# Designing a minibinder against a YwqK family antitoxin: a round-by-round walkthrough

The target is a YwqK family antitoxin from Adhaeribacter, part of a toxin-antitoxin system; the chain used may be a single domain of it. All the structures and binding effects below come from computer predictions, and none has been tested at the bench.

Target sequence: MKLLLRLGLLLVLGIATKPAAEAQVLKNIFGKNKTNKEKEHVGRWQYKEDKENPGQITSKGRFKNGKQVKKWKYFYPNGQIYLIEKYDSKKDFRILNATYYHTNGKIAHTGKAVQENTEKKIHYYWIGDWKYYNEDGTLRKTVIYEAGWPVKAIFPDGHEEKETAERYQSGPQLQSL

Starting minibinder: SSWYGYRFRFRDDDGDEVEVYTGFNVDTGEIFVEISKSNPQAQLELLRNLHEAKLRIARLRQQ

Predicted complex (target, then binder):
Amino acid sequence: MKLLLRLGLLLVLGIATKPAAEAQVLKNIFGKNKTNKEKEHVGRWQYKEDKENPGQITSKGRFKNGKQVKKWKYFYPNGQIYLIEKYDSKKDFRILNATYYHTNGKIAHTGKAVQENTEKKIHYYWIGDWKYYNEDGTLRKTVIYEAGWPVKAIFPDGHEEKETAERYQSGPQLQSL
Amino acid sequence: SSWYGYRFRFRDDDGDEVEVYTGFNVDTGEIFVEISKSNPQAQLELLRNLHEAKLRIARLRQQ
């Protein structure tokens, strides 16, 4: 049974303990990061990496009453855009359009996702049609997702394949990095 | 395997051990983050670990 070991789990960084990486990252990142009276995230938030590139923004966006809203940006280590999320601000803040990018700046794949937040759990998963593109910008396939499961792929020549993916298995003995 | 997972623990202001569990699928982008107890400290970790999972997926996909 594999366990998670991509670790570096925000835990201890040996000699870099002058800022204990985990603690320093948290404190340094939240300069604009505020909460309301109910302790919910509000306003502009920025997350930063404190390991190899201290101060480098890894993601940013806005919260309203504890929910991500509008546009959220996520960055590759080299500072290029990796992911842009656009939350539905009029109907259901949990639904978003997500666009992932190749390192060359062209769209890698795009579709809709759901981010469900409960008191003790966040579940993020893809739904509907997801279009995948090659690095040259040409369509590679469309994959249909049902509640996070890829069920079908449709290719440019029109053939279809059933998609299969190993499902996340609940419980403490999940596969690890 | 497409699934990766990890957990860590911290002690909250009440002295209780709080566990944060994160699982994600590199192929489908599905993410779960769970906390064993809800309080403001744990809520910060819940969102932080969601953010981290999205970034780890990106890094694994680059390999």
């Amino acid at each position: 049974m594999k366990l998670l070991l991509r670790l570096g789990l925000l835990l201890v960084l040996g000699i870099a303990t002058k800022p204990a990486a985990e603690a320093q990252v948290l404190k340094n990142i939240f300069g604009k990061n505020k909460t309301n009276k109910e302790k919910e995230h509000v306003g502009r938030w920025q997350y930063k990496e404190d390991k190899e590139n201290p101060g480098q923004i890894t993601s940013k966006g806005r919260f309203k009453n504890g929910k991500q809203v509008k546009k959220w940006k996520y960055f590759y280590p080299n500072g290029q855009i990796y992911l842009i999320e656009k939350y539905d601000s009029k109907k259901d803040f949990r639904i978003l359009n997500a666009t992932y990018y190749h390192t060359n700046g062209k769209i890698a794949h795009t579709g809709k996702a759901v981010q469900e937040n409960t008191e003790k759990k966040i579940h993020y998963y893809w739904i509907g049609d997801w279009k995948y593109y090659n690095e040259d910008g040409t369509l590679r396939k469309t994959v249909i997702y049902e509640a996070g499961w890829p069920v079908k792929a449709i290719f440019p020549d029109g053939h279809e394949e059933k998609e299969t993916a190993e499902r996340y298995q609940s419980g403490p003995q999940l596969q690890s990095l | 395997s497409s699934w990766y997972g990890y957990r860590f623990r911290f002690r909250d202001d009440d002295g209780d051990e709080v566990e944060v569990y994160t699982g994600f699928n590199v192929d489908t982008g599905e993410i779960f983050v769970e906390i064993s107890k809800s309080n403001p400290q744990a809520q910060l970790e819940l969102l932080r670990n969601l953010h981290e999972a999205k970034l780890r997926i990106a890094r694994l996909r680059q390999q």

The starting design is 63 residues long: strands first, then one long helix. Two parts of it do most of the touching. The third strand, residues 30 to 35, ran alongside the target's 120 to 124 stretch, with backbone hydrogen bonds from I31, V33 and I35 to the target's Y124, I122 and K120. The helix, from P40 onward, lay across a surface rich in aromatic residues. There the binder's L47 met the target's H41 and F63, its L50 met Q115 and I122, and its K54 paired with E85 while resting on Y74 and Y124. Further along, R59 paired with the target's E49.

Each round tried one mutation on the reference, meaning the best design so far. A mutation was carried forward only if the new design ranked better.

## Round 1: F24I

F24 sits on the binder's second strand and had no steady contact with the target. Changing it to isoleucine swapped an aromatic side chain for a smaller greasy one. By the model, the mutant was about as likely to bind as the reference, which stayed in place. I24 made no steady contact either, although the pose shifted and R59 lost its pairing with the target's E49. The likely reason for the flat result is that the side chain was not part of the interface to begin with.

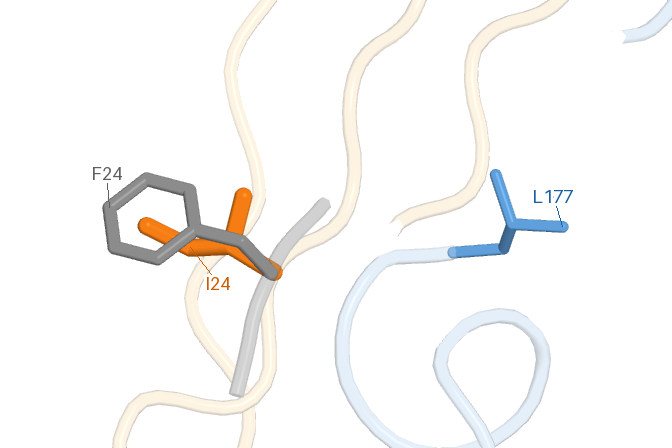
Close-up of F24I, with the old side chain in gray, the new one in orange and the target's L177 in blue. Only one of the repeated predictions is pictured each time, with dashes for its possible hydrogen bonds; the discussion ignores those that don't recur across predictions.

## Round 2: I35W

I35 closes the binder's third strand. It shared backbone hydrogen bonds with the target's K120 and its side chain rested on the same residue. Tryptophan is much bulkier. The mutant was predicted to bind far more weakly, so the reference was kept. Oddly, W35 held on to both contacts with K120, and the only listed loss was a hydrogen bond from the binder's Q43 to the backbone of E119. The contacts don't account for so large a drop; the extra bulk may simply have fitted poorly.

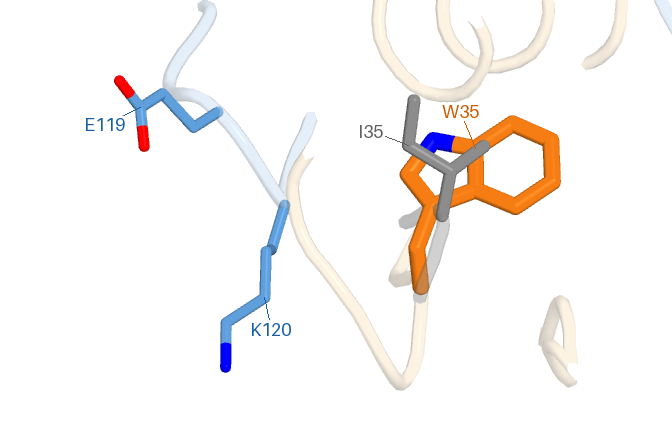
Close-up of I35W beside the target's E119 and K120.

## Round 3: Q43L

Q43, near the start of the helix, used its side chain to hydrogen-bond the backbone of the target's E119. Leucine cannot make that bond. Even so, the mutant scored level with the reference, which did not change. L43 lay against K120, K121 and I122 instead, in a noticeably different pose. Greasy contact probably made up for the lost hydrogen bond, though the changed pose makes a one-to-one comparison uncertain.

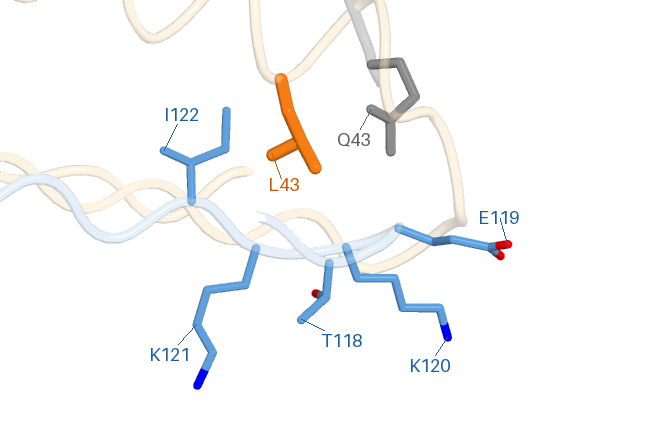
Close-up of Q43L among the target's T118, E119, K120, K121 and I122.

## Round 4: E34S

E34, on the third strand, formed a salt bridge with the target's K121 and rested against it. Serine is shorter and uncharged. In silico, the mutant neither outperformed nor underperformed the reference, which was retained. S34 still touched K121 but without the charge pairing, and W3 picked up contact with P172 as the pose shifted. This single salt bridge seems to have contributed little on balance.

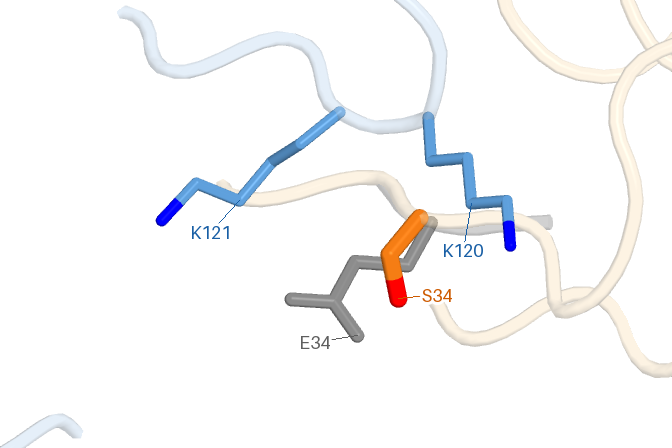
Close-up of E34S next to the target's K120 and K121.

## Round 5: E30W

E30 opens the third strand. It hydrogen-bonded and packed against the target's H123 and formed a salt bridge with R167. Tryptophan gives up the charge for a large aromatic surface. Predicted binding was essentially unchanged, and the reference stood. W30 settled against Y125, A147 and G148, while F32, L47 and L55 each lost a contact elsewhere. Aromatic packing against Y125 plausibly offset the lost charge interactions.

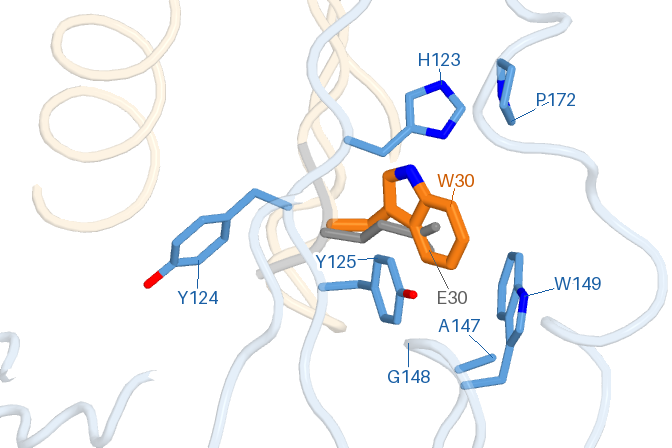
Close-up of E30W with the target's H123, Y124, Y125, A147, G148, W149 and P172.

## Round 6: E30P

The same residue, E30, with its contacts to H123 and R167, was next changed to proline. This mutant was much less likely to bind, by the model, and was dropped. The prediction did not settle on a trustworthy placement, so no new contacts can be read from it. Since tryptophan was tolerated here, losing glutamate's charge is not a sufficient explanation. Proline has no backbone NH and suits strands poorly, which may have upset the edge that runs along the target.

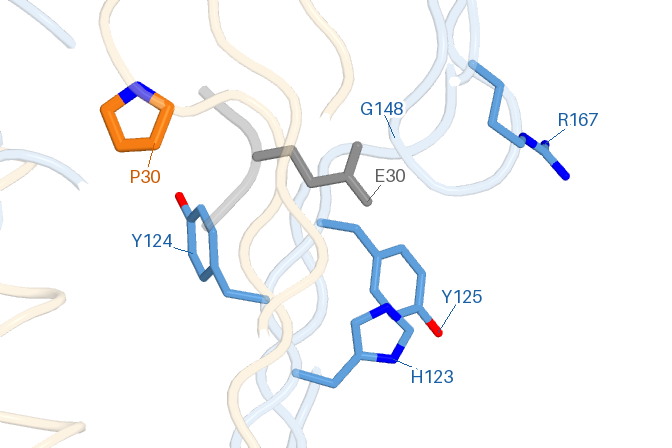
Close-up of E30P with the target's H123, Y124, Y125, G148 and R167.

## Round 7: F32Y

F32, in the middle of the third strand, lay against the target's K121 and H123. Tyrosine keeps the ring and adds a hydroxyl. The mutant scored neither clearly above nor clearly below the reference, so nothing was carried forward. Y32 kept both contacts and added a hydrogen bond to H123 and packing against P172, while L55 let go of T58. The similar shape of the two side chains fits the small effect, but the contacts don't show why the additions brought no gain.

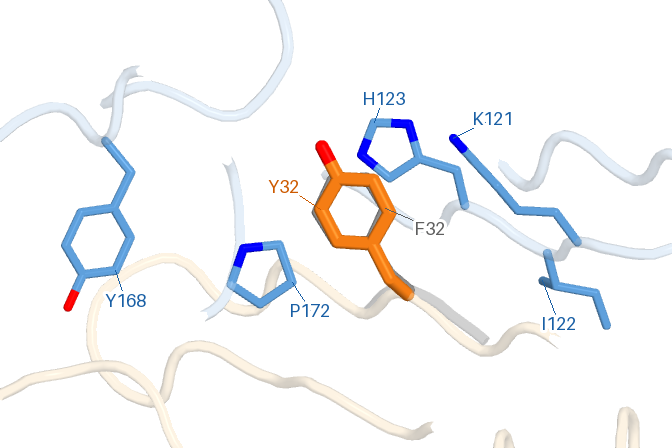
Close-up of F32Y with the target's K121, I122, H123, Y168 and P172.

## Round 8: S1H

S1 is the binder's first residue, in a loose end that only grazed the target's Q175. Histidine is larger and can carry charge. The predicted binding matched the reference, which remained. H1 found no steady contact, though L55 now reached Y74. A chain end with so little hold on the target probably has little influence.

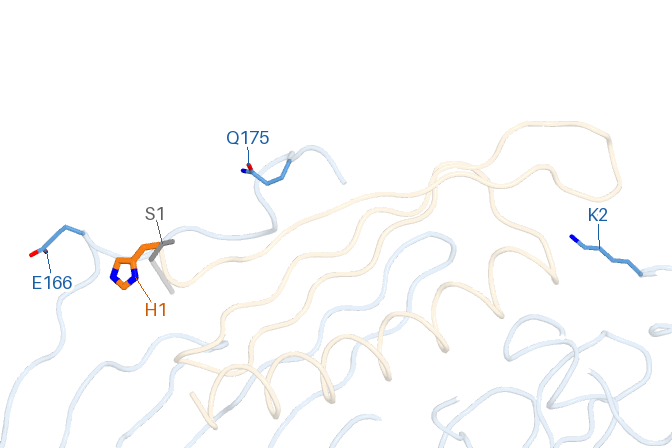
Close-up of S1H near the target's K2, E166 and Q175.

## Round 9: S1M

The same end residue, S1, with its faint touch on Q175, was then changed to methionine, which is long and greasy. Again the model put the mutant on a par with the reference, and the reference was kept. M1 had no steady contact. W3 gained P172 and R61 gained a hydrogen bond to Y82 as the pose shifted. As with histidine, the side chain seems to sit outside the working interface.

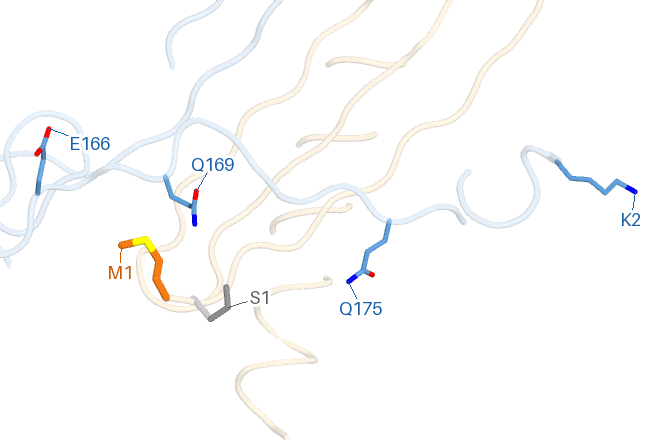
Close-up of S1M near the target's K2, E166, Q169 and Q175.

## Round 10: A58Q

A58 lies late in the helix, where its small side chain rested on the target's Y82 and its backbone hydrogen-bonded the same residue. Glutamine is longer and polar. The mutant was predicted to bind more weakly and was set aside. Q58 made only slight contact with Y82 and Y100, and F32, I35 and P40 each lost a contact farther away. A larger polar group probably sat less comfortably against the tyrosine than alanine did.

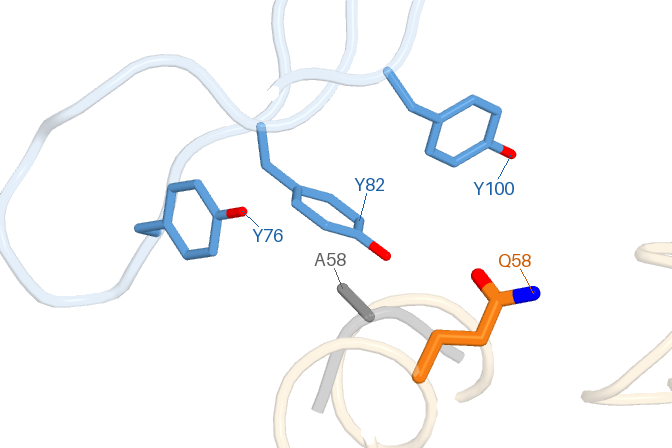
Close-up of A58Q with the target's Y76, Y82 and Y100.

## Round 11: A58K

Lysine was tried at the same place, again replacing the alanine that rested on Y82. It is longer still and charged. This version also underperformed the reference in silico, and the reference held. K58 had no steady contact, and the whole pose differed, so its details deserve caution. The result agrees with glutamine's: a long polar side chain appears to cost the close fit at Y82.

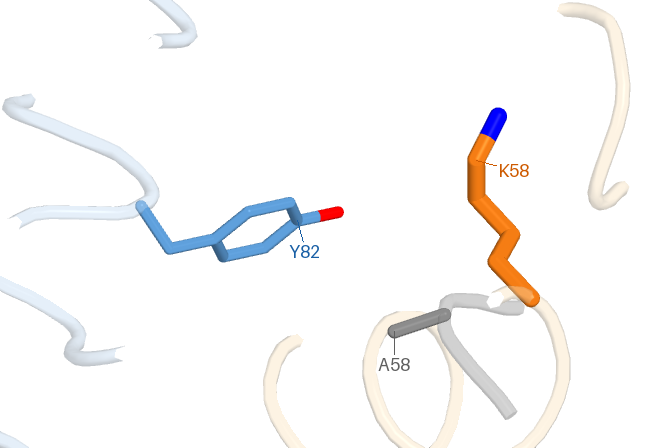
Close-up of A58K near the target's Y82, with the old binder laid onto the new pose.

## Round 12: H51N

H51, in the middle of the helix, packed against the target's Y47 and hydrogen-bonded S59. Asparagine is smaller and has no ring, but it can still hydrogen-bond. Predicted binding came out about even, so the mutation was not adopted. N51 turned to Y74, making a hydrogen bond and packing there. The binder's R48 also formed a salt bridge with E49, while R59 lost its own. One set of polar contacts seems to have replaced another.

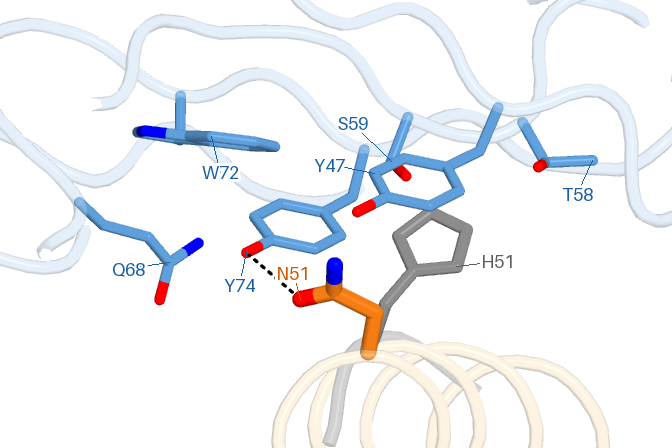
Close-up of H51N with the target's Y47, T58, S59, Q68, W72 and Y74.

## Round 13: R59E

R59, near the end of the helix, formed a salt bridge with the target's E49 and rested on P77. Glutamate reverses the charge. The mutant was less likely to bind, by the model, and went no further. E59 still touched P77 and added Y76, but the salt bridge was gone. An acidic side chain facing an acidic patch of the target is the probable cause.

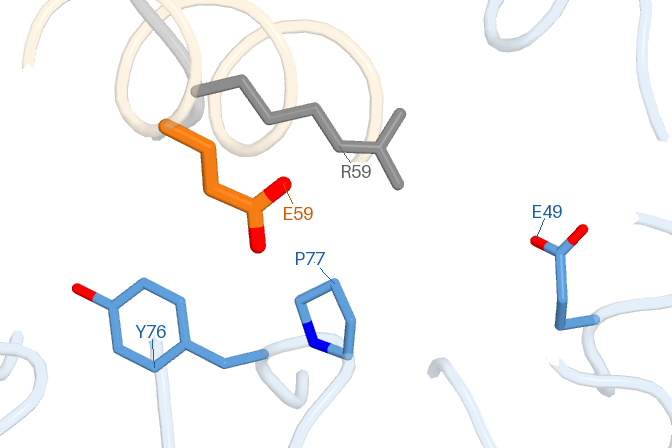
Close-up of R59E with the target's E49, Y76 and P77.

## Round 14: D27S

D27 sits in the loop before the third strand and made only marginal contact with the target's Y145. Serine removes its charge and some of its size. The mutant ranked alongside the reference, which was unchanged. S27 touched Y145 just as lightly, and W3 gained contact with P172. With so little contact before or after, a flat result is unsurprising.

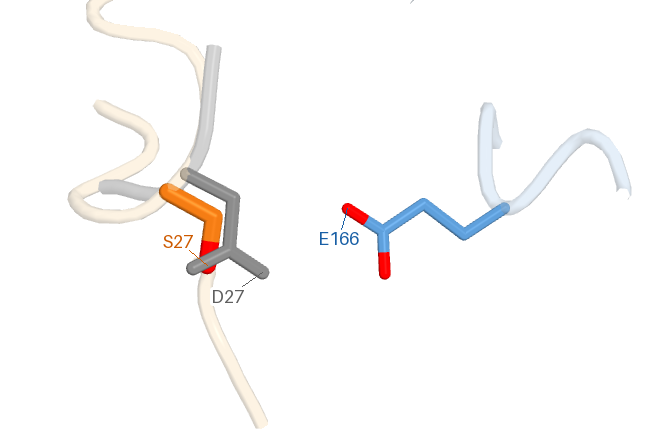
Close-up of D27S near the target's E166.

## Round 15: L55F

L55, on the helix, packed against the target's T58. Phenylalanine is larger and aromatic. The model predicted no real change in binding, and the reference stayed. F55 met Y76 and Y82 instead, in a different pose. The new aromatic contacts may have balanced the loss of T58, but the altered pose leaves that open.

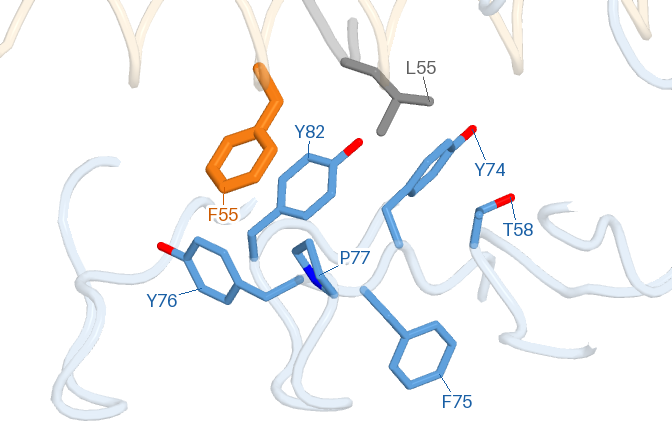
Close-up of L55F with the target's T58, Y74, F75, Y76, P77 and Y82.

## Round 16: P40K

P40 begins the helix and rested against the target's K39. Lysine brings a long, positively charged side chain. This mutant was predicted to bind more tightly than the reference and became the new reference. The binder's K40 formed a salt bridge with the target's E40. S38, L50 and R61 also gained contacts, while L47 lost H41. The new pairing of opposite charges is the likeliest source of the gain.

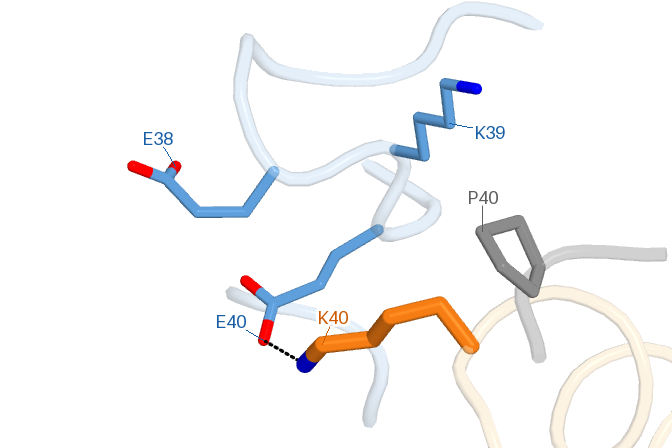
Close-up of P40K with the target's E38, K39 and E40.

## Round 17: K40M

The binder's K40, now in a salt bridge with the target's E40, was changed to methionine, which has similar length but no charge. The mutant scored below the reference, so lysine was kept. M40 made no steady contact, and S38 and Q62 each lost one. This supports the idea that the charge at position 40 matters, and not merely the reach of the side chain.

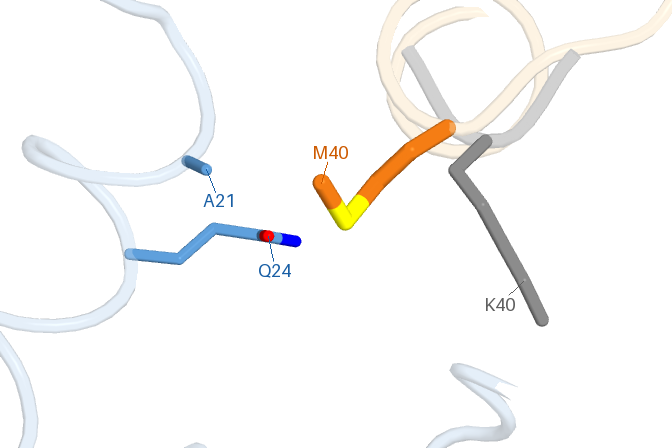
Close-up of K40M near the target's A21 and Q24, with the old binder laid onto the new pose.

## Round 18: R59K

In the current reference, R59 rested on the target's P77 without a steady salt bridge. Lysine keeps the positive charge on a different side chain. The mutant outperformed the reference in silico and replaced it. K59 kept P77 and formed salt bridges with D50 and E52 of the target. L47 regained H41, while L50 lost Q115 and Y124. Better pairing with the acidic patch is the probable reason, in line with the earlier drop when this position was made acidic.

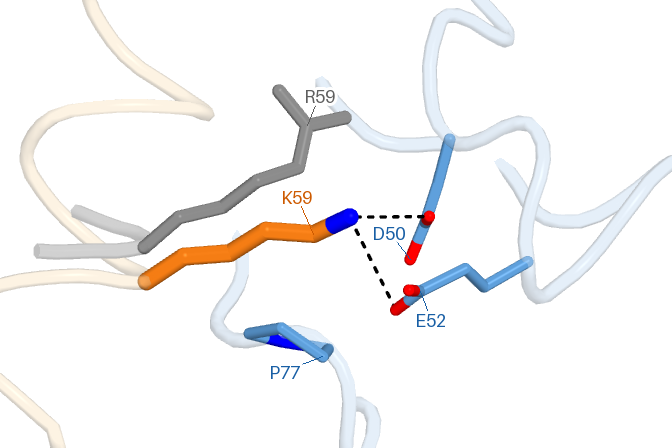
Close-up of R59K with the target's D50, E52 and P77.

## Round 19: R48N

R48, on the helix, lay against the target's Y47 and E49 and formed a salt bridge with E49. Asparagine is shorter and neutral. The mutant was predicted to bind about as well as the reference, which was left as it was. N48 had only a light touch on H41, and L44 and L55 lost contacts. In exchange, E34 paired with K121, L50 reached Y124 and Q62 bonded to the backbone of N78. Those gains may have covered the loss.

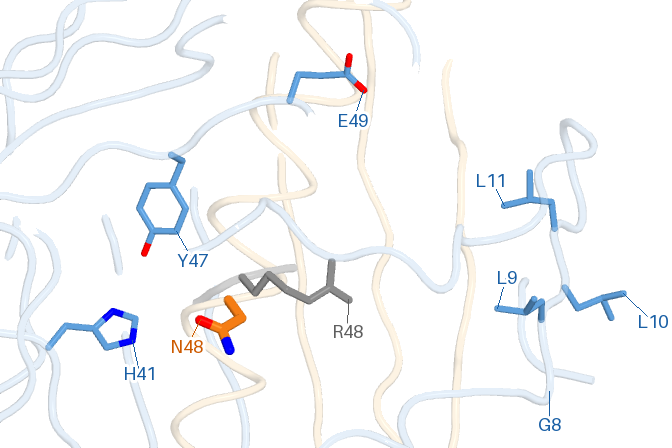
Close-up of R48N with the target's G8, L9, L10, L11, H41, Y47 and E49.

## The design that came out on top

The best design overall was the one from round 18, carrying P40K and R59K. It was predicted to bind far more tightly than the starting design, with a confidently modelled interface.

Final sequence: SSWYGYRFRFRDDDGDEVEVYTGFNVDTGEIFVEISKSNKQAQLELLRNLHEAKLRIAKLRQQ

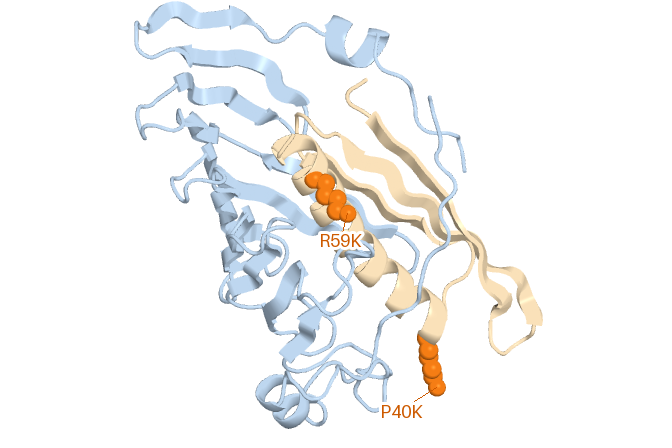
The whole final complex, with the target in pale blue, the binder in pale orange and the side chains that differ from the start as orange spheres.

## What this target wants from a binder

The predictions favor a strand along the target's 120 to 124 stretch and a helix across its aromatic face. In the strand, backbone pairing through I31, V33 and I35 recurs from the first design to the last. Proline at position 30 and tryptophan at position 35 were both strongly disfavored, so avoid strand breakers at the first and heavy bulk at the second. Otherwise the strand has some freedom: position 30 accepted glutamate or tryptophan, position 32 phenylalanine or tyrosine, and position 34 glutamate or serine.

On the helix, charge matters most at the two ends. Position 40 favors lysine, near the target's E40, over proline or methionine. Position 59 favors a positive side chain facing E49, D50 and E52; lysine ranked above arginine, and glutamate was a poor choice. Not every salt bridge pays, though, since losing those at positions 34 and 48 made little predicted difference.

Position 58 favors a small residue against Y82. Both longer polar side chains tried there were worse, while small alternatives remain untested. Positions 43, 51 and 55 tolerated the single swaps tried. L46, L47, L50 and K54 keep contact with the target in the final model, so greasy side chains at the first three and a lysine near E85 look sensible, but no mutation tested them directly.

Positions 1, 24 and 27 had little or no contact, and changing them did little. Effort is better spent on matching the target's acidic patches and protecting the strand and the close fit at Y82.